Researcher: The target is Immunity protein 35 from Chryseobacterium, possibly a single domain of it. The site spans its N-terminus, the adjoining helix, an acidic loop and a strand lysine.

Target sequence: MNYTQKEILEKAKIILKDLQAKYYNEKNIKGASFEKEKSIHGNENKKLPCWTVLINEPVFNSSIFLYISDEDAEPIYIRSKHKTSEIIKNSDGTYIRK

Starting antibody Fv: VH: QVQLQESGPGLVKPSETLSLTCTVSGFSIIQYRLHWVRQAPGKGLEWLGVIFLRTLVTYNTPFTSRLTISVDTSKNQFSLKLSSVTAADTAVYYCARNNGGPFEHWGQGTLVTVSS VL: EIVLTQSPDFQSVTPKEKVTITCRASQSVGTSLHWYQQKPDQSPKLLIKHATTLESGIPSRFSGSGSGTDFTLTINSLEAEDAATYYCQQKDETTYTFGQGTKLEIK

Modelled complex:
């Protein structure tokens, strides 16, 4: 593991502020778990060390999963009940869904 | 090209605050762990502390009461302030970065002398 | 706190000899131990990462071995330019520690 849980949770706040904007609430972030060889959504032959951040979605009483690479602490994709979205960084450095 | 460069006064009076800046290029300072390491003349390397994501700091235990590391993202710089200095704080000060492994990139170092 | 103890502190060596420097950690660090070379008036230079992996651009006469608590840096045929101080370094979650250094001088 290159990053600690504390570091990943702090990074998640930065990412989620960009993605959720006015709906962002840090109290919805519940924790992060590490997986040494996570298969990447959309490229099942590629595995990497990865953190999964668990976020509550209280409006729909469901969970959101944010996936952050342990190689560089950068987000890969975010998964909600009905949708998986790849995350990219805009030219101004903000995170957006692709 | 990844580059780190230390700057600041080379002479500081006892009891005052030592203040240094590391200017980086070739990467964004929010992407990496950013460190200060020092070396007293004729002595070994001493890790002082690290900052990550602007707010996550860890200081080496002897320095927790005197050391502040901070970031200015608009200038792509991070800084060291060491309060209440004595002659024992005379050293070459290095900035460095890592991403989880070794310190792969170092500044050239700057000598700070604490003297009356 | 994890303490790294290097041996020897100082060694006078002859060119073309094999040189061995050791680093002992007070607790297991797995393979999270790195080696640096520092020449006078220069910043440290990474030699070996993750106990055994040679950094790009470093001569193959340098090698590292070990895991857990006992680590070794080996120079298999010493060159005059290898006269320097060598440091081991580890990371413990969020804290970083250097060994005290091993100075090599040419006889």
């Amino acid at each position: 593991m290159n990053y600690t849980q504390k570091e990943i949770l702090e990074k998640a706040k930065i990412i989620l502020k960009d993605l959720q904007a006015k709906y962002y609430n840090e109290k919805n972030i519940k924790g992060a778990s590490f997986e040494k060889e996570k298969s990447i959504h959309g490229n099942e032959n590629k595995k990497l060390p990865c953190w999964t951040v668990l976020i509550n979605e209280p409006v729909f009483n469901s969970s959101i999963f944010l996936y952050i690479s342990d190689e560089d602490a950068e987000p890969i994709y975010i998964r909600s009940k009905h949708k998986t979205s790849e995350i990219i960084k805009n030219s101004d450095g903000t995170y957006i869904r692709k | 090209q990844v580059q780190l460069q230390e700057s600041g006064p080379g002479l500081v009076k006892p009891s005052e605050t030592l203040s240094l800046t590391c200017t980086v290029s070739g990467f964004s300072i929010i992407q990496y762990r950013l460190h200060w390491v020092r070396q007293a003349p004729g002595k070994g390397l001493e890790w002082l502390g690290v900052i990550f994501l602007r707010t996550l700091v860890t200081y080496n235990t002897p320095f927790t009461s005197r050391l502040t590391i901070s970031v200015d993202t608009s200038k792509n710089q991070f800084s060291l302030k060491l309060s209440s200095v004595t002659a024992a704080d005379t050293a070459v000060y290095y900035c460095a970065r890592n991403n989880g492994g070794p310190f792969e990139h170092w500044g050239q170092g700057t000598l700070v002398t604490v003297s009356s | 706190e994890i303490v790294l103890t290097q041996s020897p502190d100082f060694q006078s060596v002859t060119p073309k000899e094999k040189v061995t420097i050791t680093c002992r950690a007070s607790q297991s660090v797995g393979t999270s131990l790195h080696w640096y070379q520092q020449k006078p008036d220069q910043s440290p230079k990474l030699l070996i990462k993750h106990a055994t992996t040679l950094e790009s651009g470093i001569p193959s006469r340098f090698s590292g071995s070990g895991s857990g608590t006992d680590f070794t840096l080996t120079i298999n045929s010493l060159e005059a330019e290898d006269a320097a101080t060598y440091y081991c370094q580890q990371k413990d979650e969020t804290t970083y520690t250097f060994g005290q250094g091993t100075k090599l001088e040419i006889k």

Modeller: All structures and binding effects here are computed, not measured. HC and LC mark the antibody's heavy and light chains, each numbered sequentially. Initially, HC Arg33 and HC Asn99 meet the target's N-terminus, while HC Phe52, Leu53 and Leu56 of CDR-H2 lie against its helix.

Researcher: What does HC Leu53Tyr do?

Modeller: Predicted affinity falls sharply. Leucine rests against target Glu10, Lys11 and Ile14, whereas tyrosine yields no reliable complex. Its ring may be too bulky for that patch.

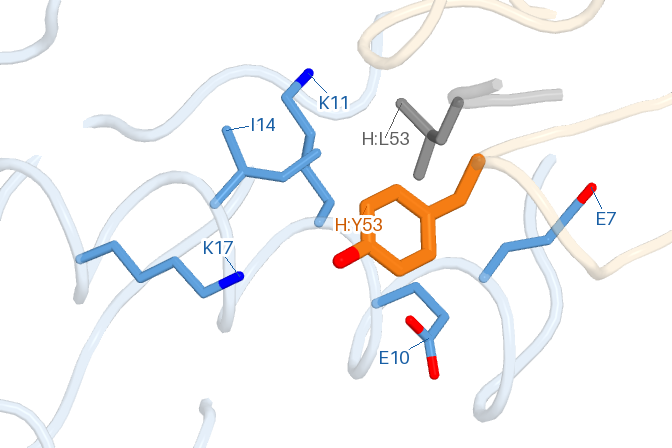
HC Leu53Tyr near target Glu10, Lys11 and Ile14, with the old side chain gray, the new orange and target residues blue. Here and below, any dashes link polar atoms that lie close in one sampled model; the text follows the consensus of the predictions, so the two can differ.

Researcher: And HC Asn99Arg, in CDR-H3?

Modeller: It comes out ahead in the prediction and is carried forward. Asparagine's side-chain hydrogen bond to target Tyr3 goes, but the backbone bond to Tyr3 and the packing against target Asp72 remain. A positive charge plausibly suits the acidic loop, although no salt bridge appears in this trial.

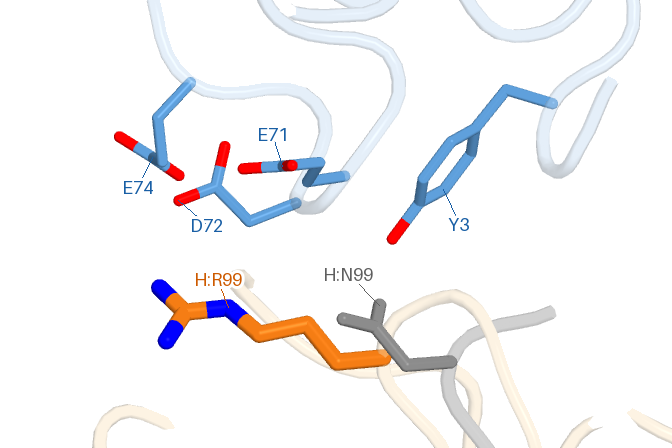
HC Asn99Arg near target Tyr3, Glu71, Asp72 and Glu74.

Researcher: What about HC Gln31Arg with HC Thr55Lys?

Modeller: The pair underperforms the best design so far in silico. HC Arg31 adds a salt bridge to its packing against target Glu74, and HC Lys55 turns a glancing contact with target Glu10 into another. However, HC Arg31 nears the positive target Lys89, and LC Lys91 loses its hydrogen bond to the target Asn2 backbone. Those costs may outweigh the bridges.

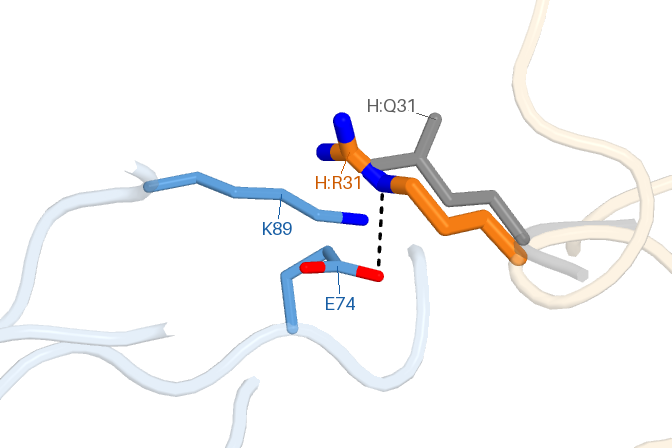
HC Gln31Arg beside target Glu74 and Lys89.

Researcher: How does HC Arg33Phe fare, in CDR-H1?

Modeller: It is predicted to impair binding severely. Arginine hydrogen-bonds to the target Asn2 backbone, packs against Tyr3 and forms a salt bridge with Glu7. Phenylalanine can supply neither polar interaction, and the antibody cannot be placed with confidence.

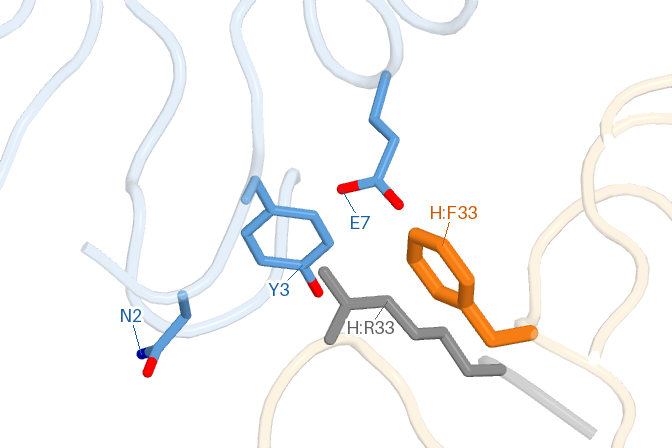
HC Arg33Phe with target Asn2, Tyr3 and Glu7.

Researcher: And HC Arg33Tyr?

Modeller: That comes out far behind in the prediction, with no dependable binding mode. A hydroxyl can donate a hydrogen bond, but cannot replace arginine's charge opposite target Glu7.

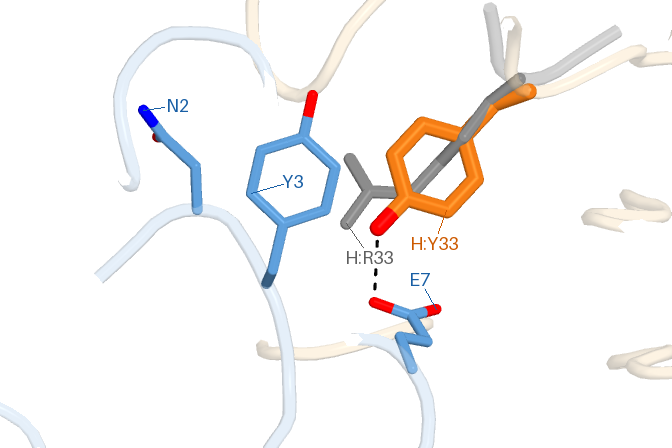
HC Arg33Tyr near target Asn2, Tyr3 and Glu7.

Researcher: What happens with HC Gly100Ser plus LC Glu93Gln?

Modeller: Predicted affinity is essentially unchanged, so neither is kept. Serine trades glycine's backbone hydrogen bond to target Asn2 for packing against Asn2 and Tyr3. In CDR-L3, glutamine only grazes target Thr4, where glutamate packed. HC Thr55 gains a hydrogen bond to target Glu10, so gains and losses may cancel.

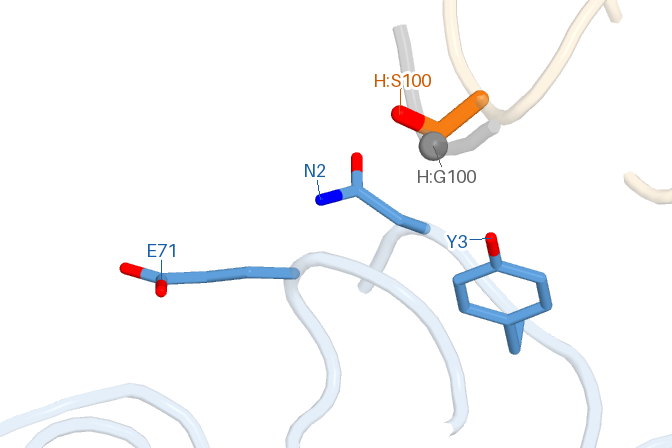
HC Gly100Ser beside target Asn2, Tyr3 and Glu71.

Researcher: What about HC Leu53Phe?

Modeller: It is expected to be a much weaker binder. Leucine's fit against the target helix gives way to no credible complex. Since tyrosine behaves alike, the ring seems a likelier problem than the hydroxyl.

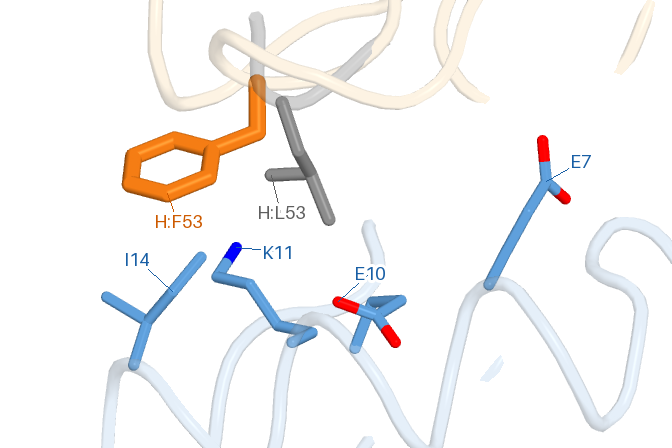
HC Leu53Phe with target Glu10, Lys11 and Ile14.

Researcher: And HC Arg33Trp?

Modeller: It underperforms badly in silico, and its placement is uncertain. Tryptophan offers a broad surface, but that apparently cannot make up for arginine's bonds to target Asn2 and Glu7.

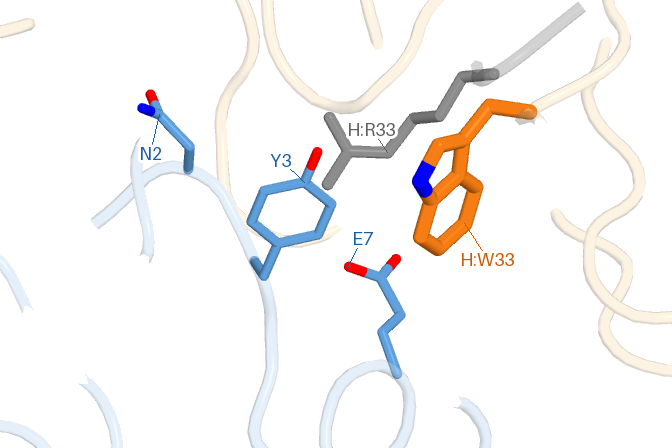
HC Arg33Trp beside target Asn2, Tyr3 and Glu7.

Researcher: Suppose HC Arg33Phe comes with HC Arg99His?

Modeller: Predicted affinity drops steeply. The arginines facing target Glu7 and Asp72 both become largely neutral rings, and no trustworthy complex emerges. HC Arg33Phe does similar damage alone, so histidine's own effect is unknown.

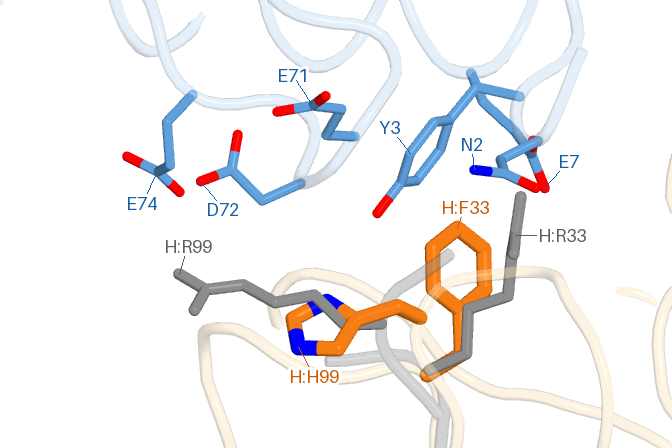
HC Arg33Phe and HC Arg99His near target Tyr3, Glu7, Asp72 and Glu74.

Researcher: How does HC Gly100Ile do?

Modeller: It comes out behind in the prediction. Packing against target Asn2 replaces glycine's backbone hydrogen bond, and HC Thr55 gains a bond to target Glu10, as in the serine trial. This time, though, HC Arg99 also loses its backbone bond to target Tyr3. The larger, branched side chain may displace the loop.

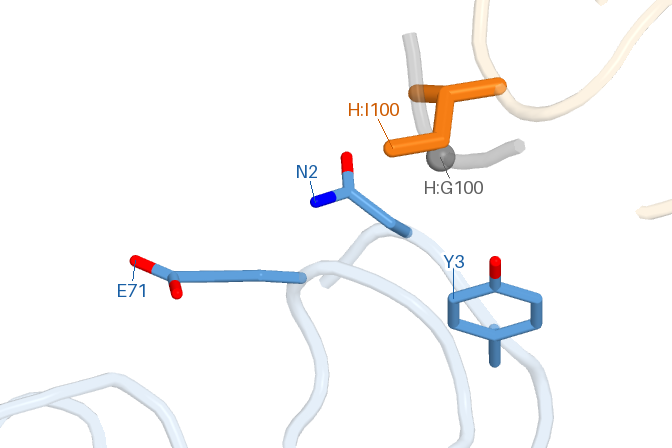
HC Gly100Ile with target Asn2, Tyr3 and Glu71.

Researcher: What does HC Leu56Pro do?

Modeller: It is predicted to impair binding greatly. Leucine lies across target Lys6, Glu7 and Glu10. With proline the antibody docks differently, putting this residue against target Asp72 and Glu74, with a backbone hydrogen bond to Lys89. Lost helix packing or a constrained backbone may undermine the original arrangement.

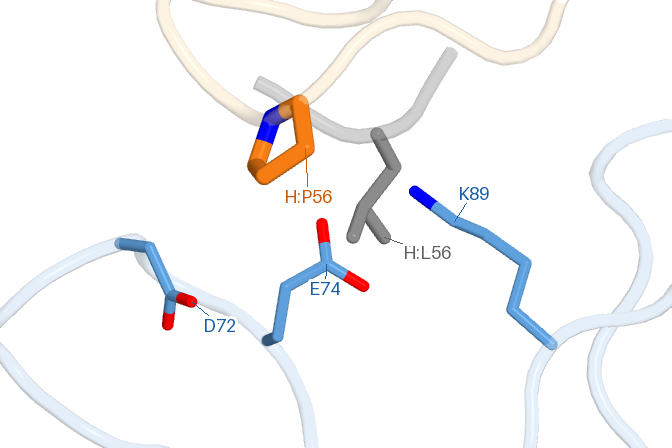
HC Leu56Pro near target Asp72, Glu74 and Lys89, with the old binder overlaid on the new pose.

Researcher: And HC Arg33Ser?

Modeller: The design is expected to be a far weaker binder, and it finds no convincing position. Serine is uncharged and probably too short to span target Asn2 and Glu7, suggesting that bulk alone does not explain the aromatic results here.

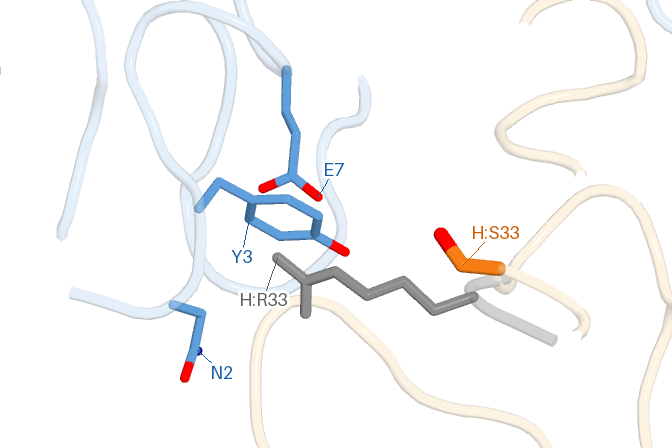
HC Arg33Ser with target Asn2, Tyr3 and Glu7.

Researcher: What about HC Phe52Arg?

Modeller: It falls far behind in the prediction. Phenylalanine sits against target Tyr3 and Glu7. Arginine could in principle pair with that glutamate, yet no reliable complex results, so the ring's packing probably matters more than added charge.

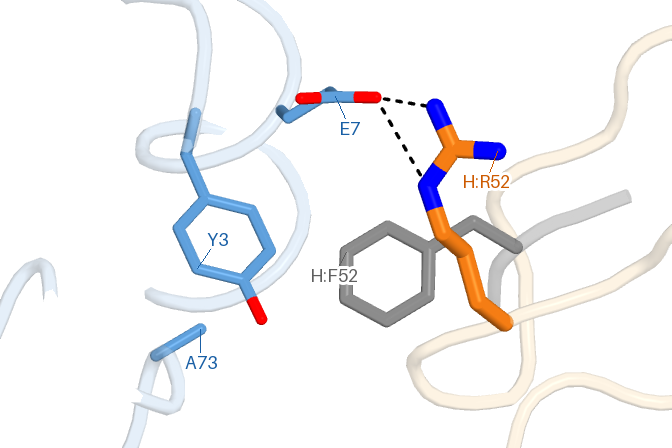
HC Phe52Arg near target Tyr3, Glu7 and Ala73.

Researcher: And HC Arg33Ala together with LC Glu55Leu?

Modeller: They underperform heavily in silico, leaving the docking unresolved. Alanine removes the group that bonds to target Asn2 and Glu7, while LC Glu55, in CDR-L2, has no lasting target contact to lose. The other HC Arg33 trials point to alanine, though this trial cannot separate the mutations.

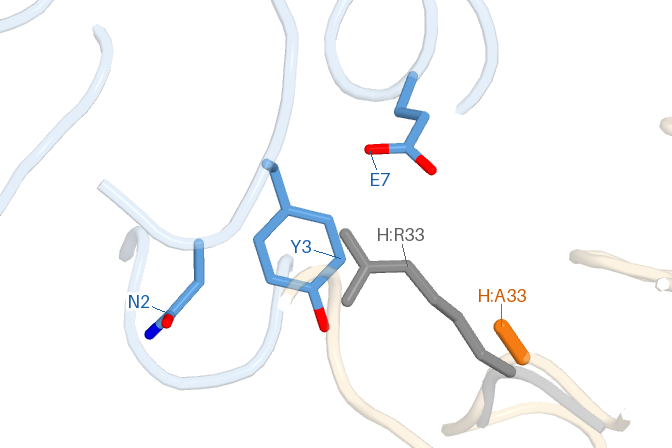
HC Arg33Ala beside target Asn2, Tyr3 and Glu7.

Researcher: What about HC Arg54Ser with HC Gly101Ala?

Modeller: Predicted affinity rises, and both join the best design so far. HC position 54 has no persistent target contact before or after, and alanine loses glycine's faint touch on target Asn2. The contacts do not explain the gain, and neither mutation can be credited alone.

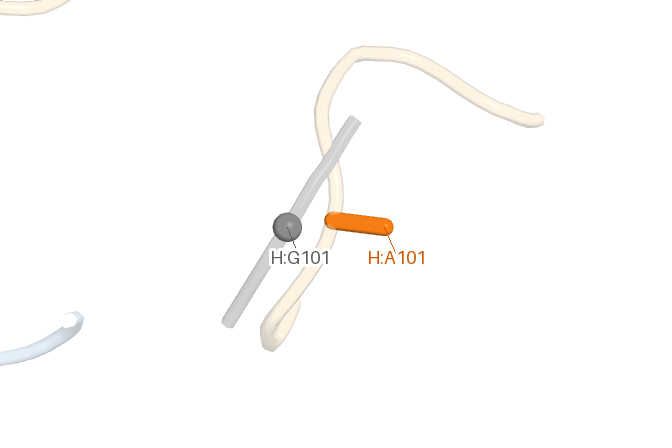
HC Gly101Ala, with no target residue close enough to draw.

Researcher: How does HC Leu53Gln fare?

Modeller: Predicted affinity falls a long way. Glutamine still lies against target Glu10, Lys11 and Ile14, so its neighbours do not account for the drop. Perhaps a polar amide poorly matches the nonpolar surface of Ile14 and the adjacent side-chain stems.

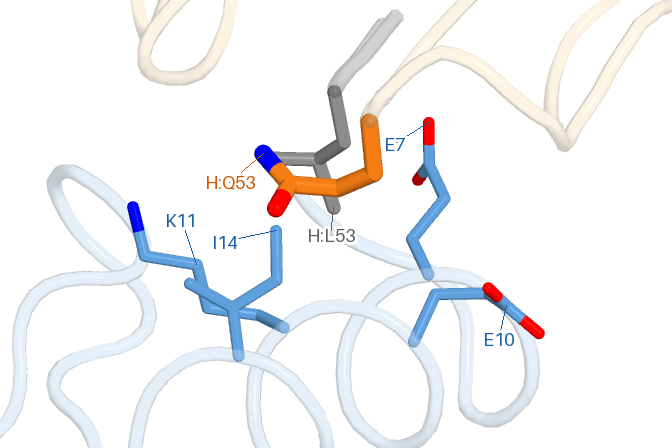
HC Leu53Gln near target Glu10, Lys11 and Ile14.

Researcher: And HC Phe52Ile with HC Leu53Asp?

Modeller: Together they are predicted to impair binding severely, with no well-defined complex. Isoleucine removes the ring beside target Tyr3, and aspartate would put a negative charge by target Glu10 and Ile14. Either could contribute.

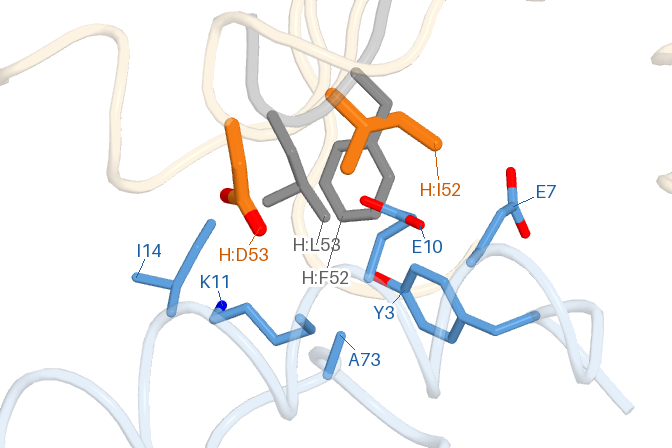
HC Phe52Ile and HC Leu53Asp with target Tyr3, Glu7, Glu10 and Ile14.

Researcher: What does HC Gln31Asp do?

Modeller: It outperforms the best design so far in silico and is kept. In that design glutamine only brushes target Glu74 and Lys89, whereas aspartate forms a salt bridge with Lys89. That apparently outweighs the costs: aspartate sits near the negative Glu74, and HC Arg99 nears Lys89 and loses its backbone bond to target Tyr3.

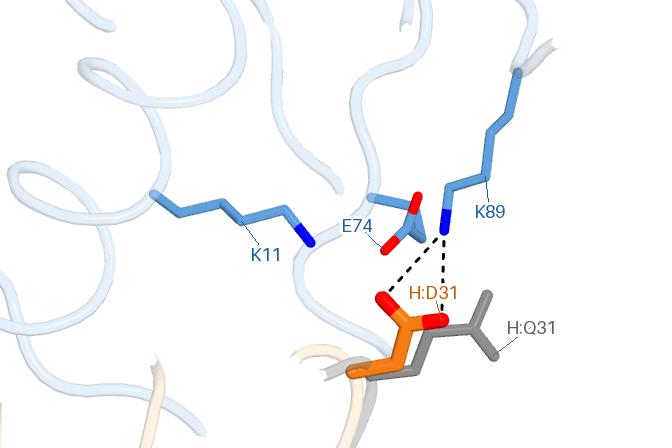
HC Gln31Asp beside target Lys11, Glu74 and Lys89.

Researcher: Which design is best overall?

Modeller: The one carrying HC Gln31Asp, Arg54Ser, Asn99Arg and Gly101Ala. It is expected to be a much stronger binder than the start, and its interface is modelled with confidence.

Final sequence: VH: QVQLQESGPGLVKPSETLSLTCTVSGFSIIDYRLHWVRQAPGKGLEWLGVIFLSTLVTYNTPFTSRLTISVDTSKNQFSLKLSSVTAADTAVYYCARNRGAPFEHWGQGTLVTVSS VL: EIVLTQSPDFQSVTPKEKVTITCRASQSVGTSLHWYQQKPDQSPKLLIKHATTLESGIPSRFSGSGSGTDFTLTINSLEAEDAATYYCQQKDETTYTFGQGTKLEIK

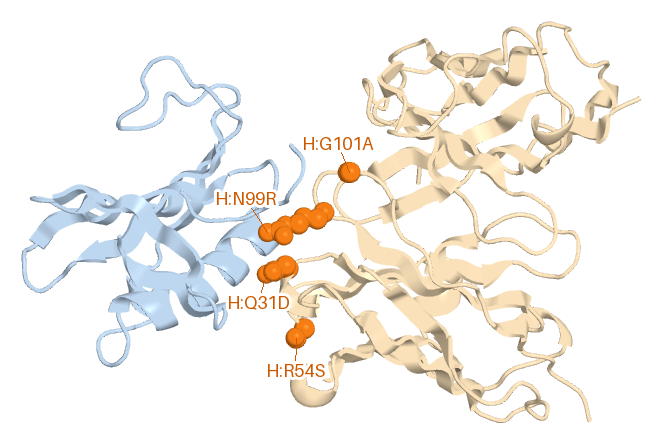
The whole final complex, with the target pale blue, the binder pale orange and side chains that differ from the start as orange spheres.

Researcher: So what does this target want from a binder?

Modeller: The predictions favor arginine at HC 33, bonding to target Asn2 and Glu7, beside a hydrophobic CDR-H2: phenylalanine at HC 52 against target Tyr3, and leucines at HC 53 and 56 along the helix. They also favor aspartate at HC 31 for target Lys89, and arginine at HC 99, which in the final complex bridges to target Glu74 and hydrogen-bonds to the Asp72 backbone. LC Lys91 and Glu93 add contacts with target Asn2 and Thr4. HC Ser54 and Ala101 are favored as a pair, for unclear reasons.

The predictions argue against aromatic or small residues at HC 33, rings or polar groups at HC 53, arginine at HC 52, proline at HC 56 and isoleucine at HC 100. On a surface of such mixed charge, a new salt bridge needs weighing against nearby like charges and any hydrogen bonds lost.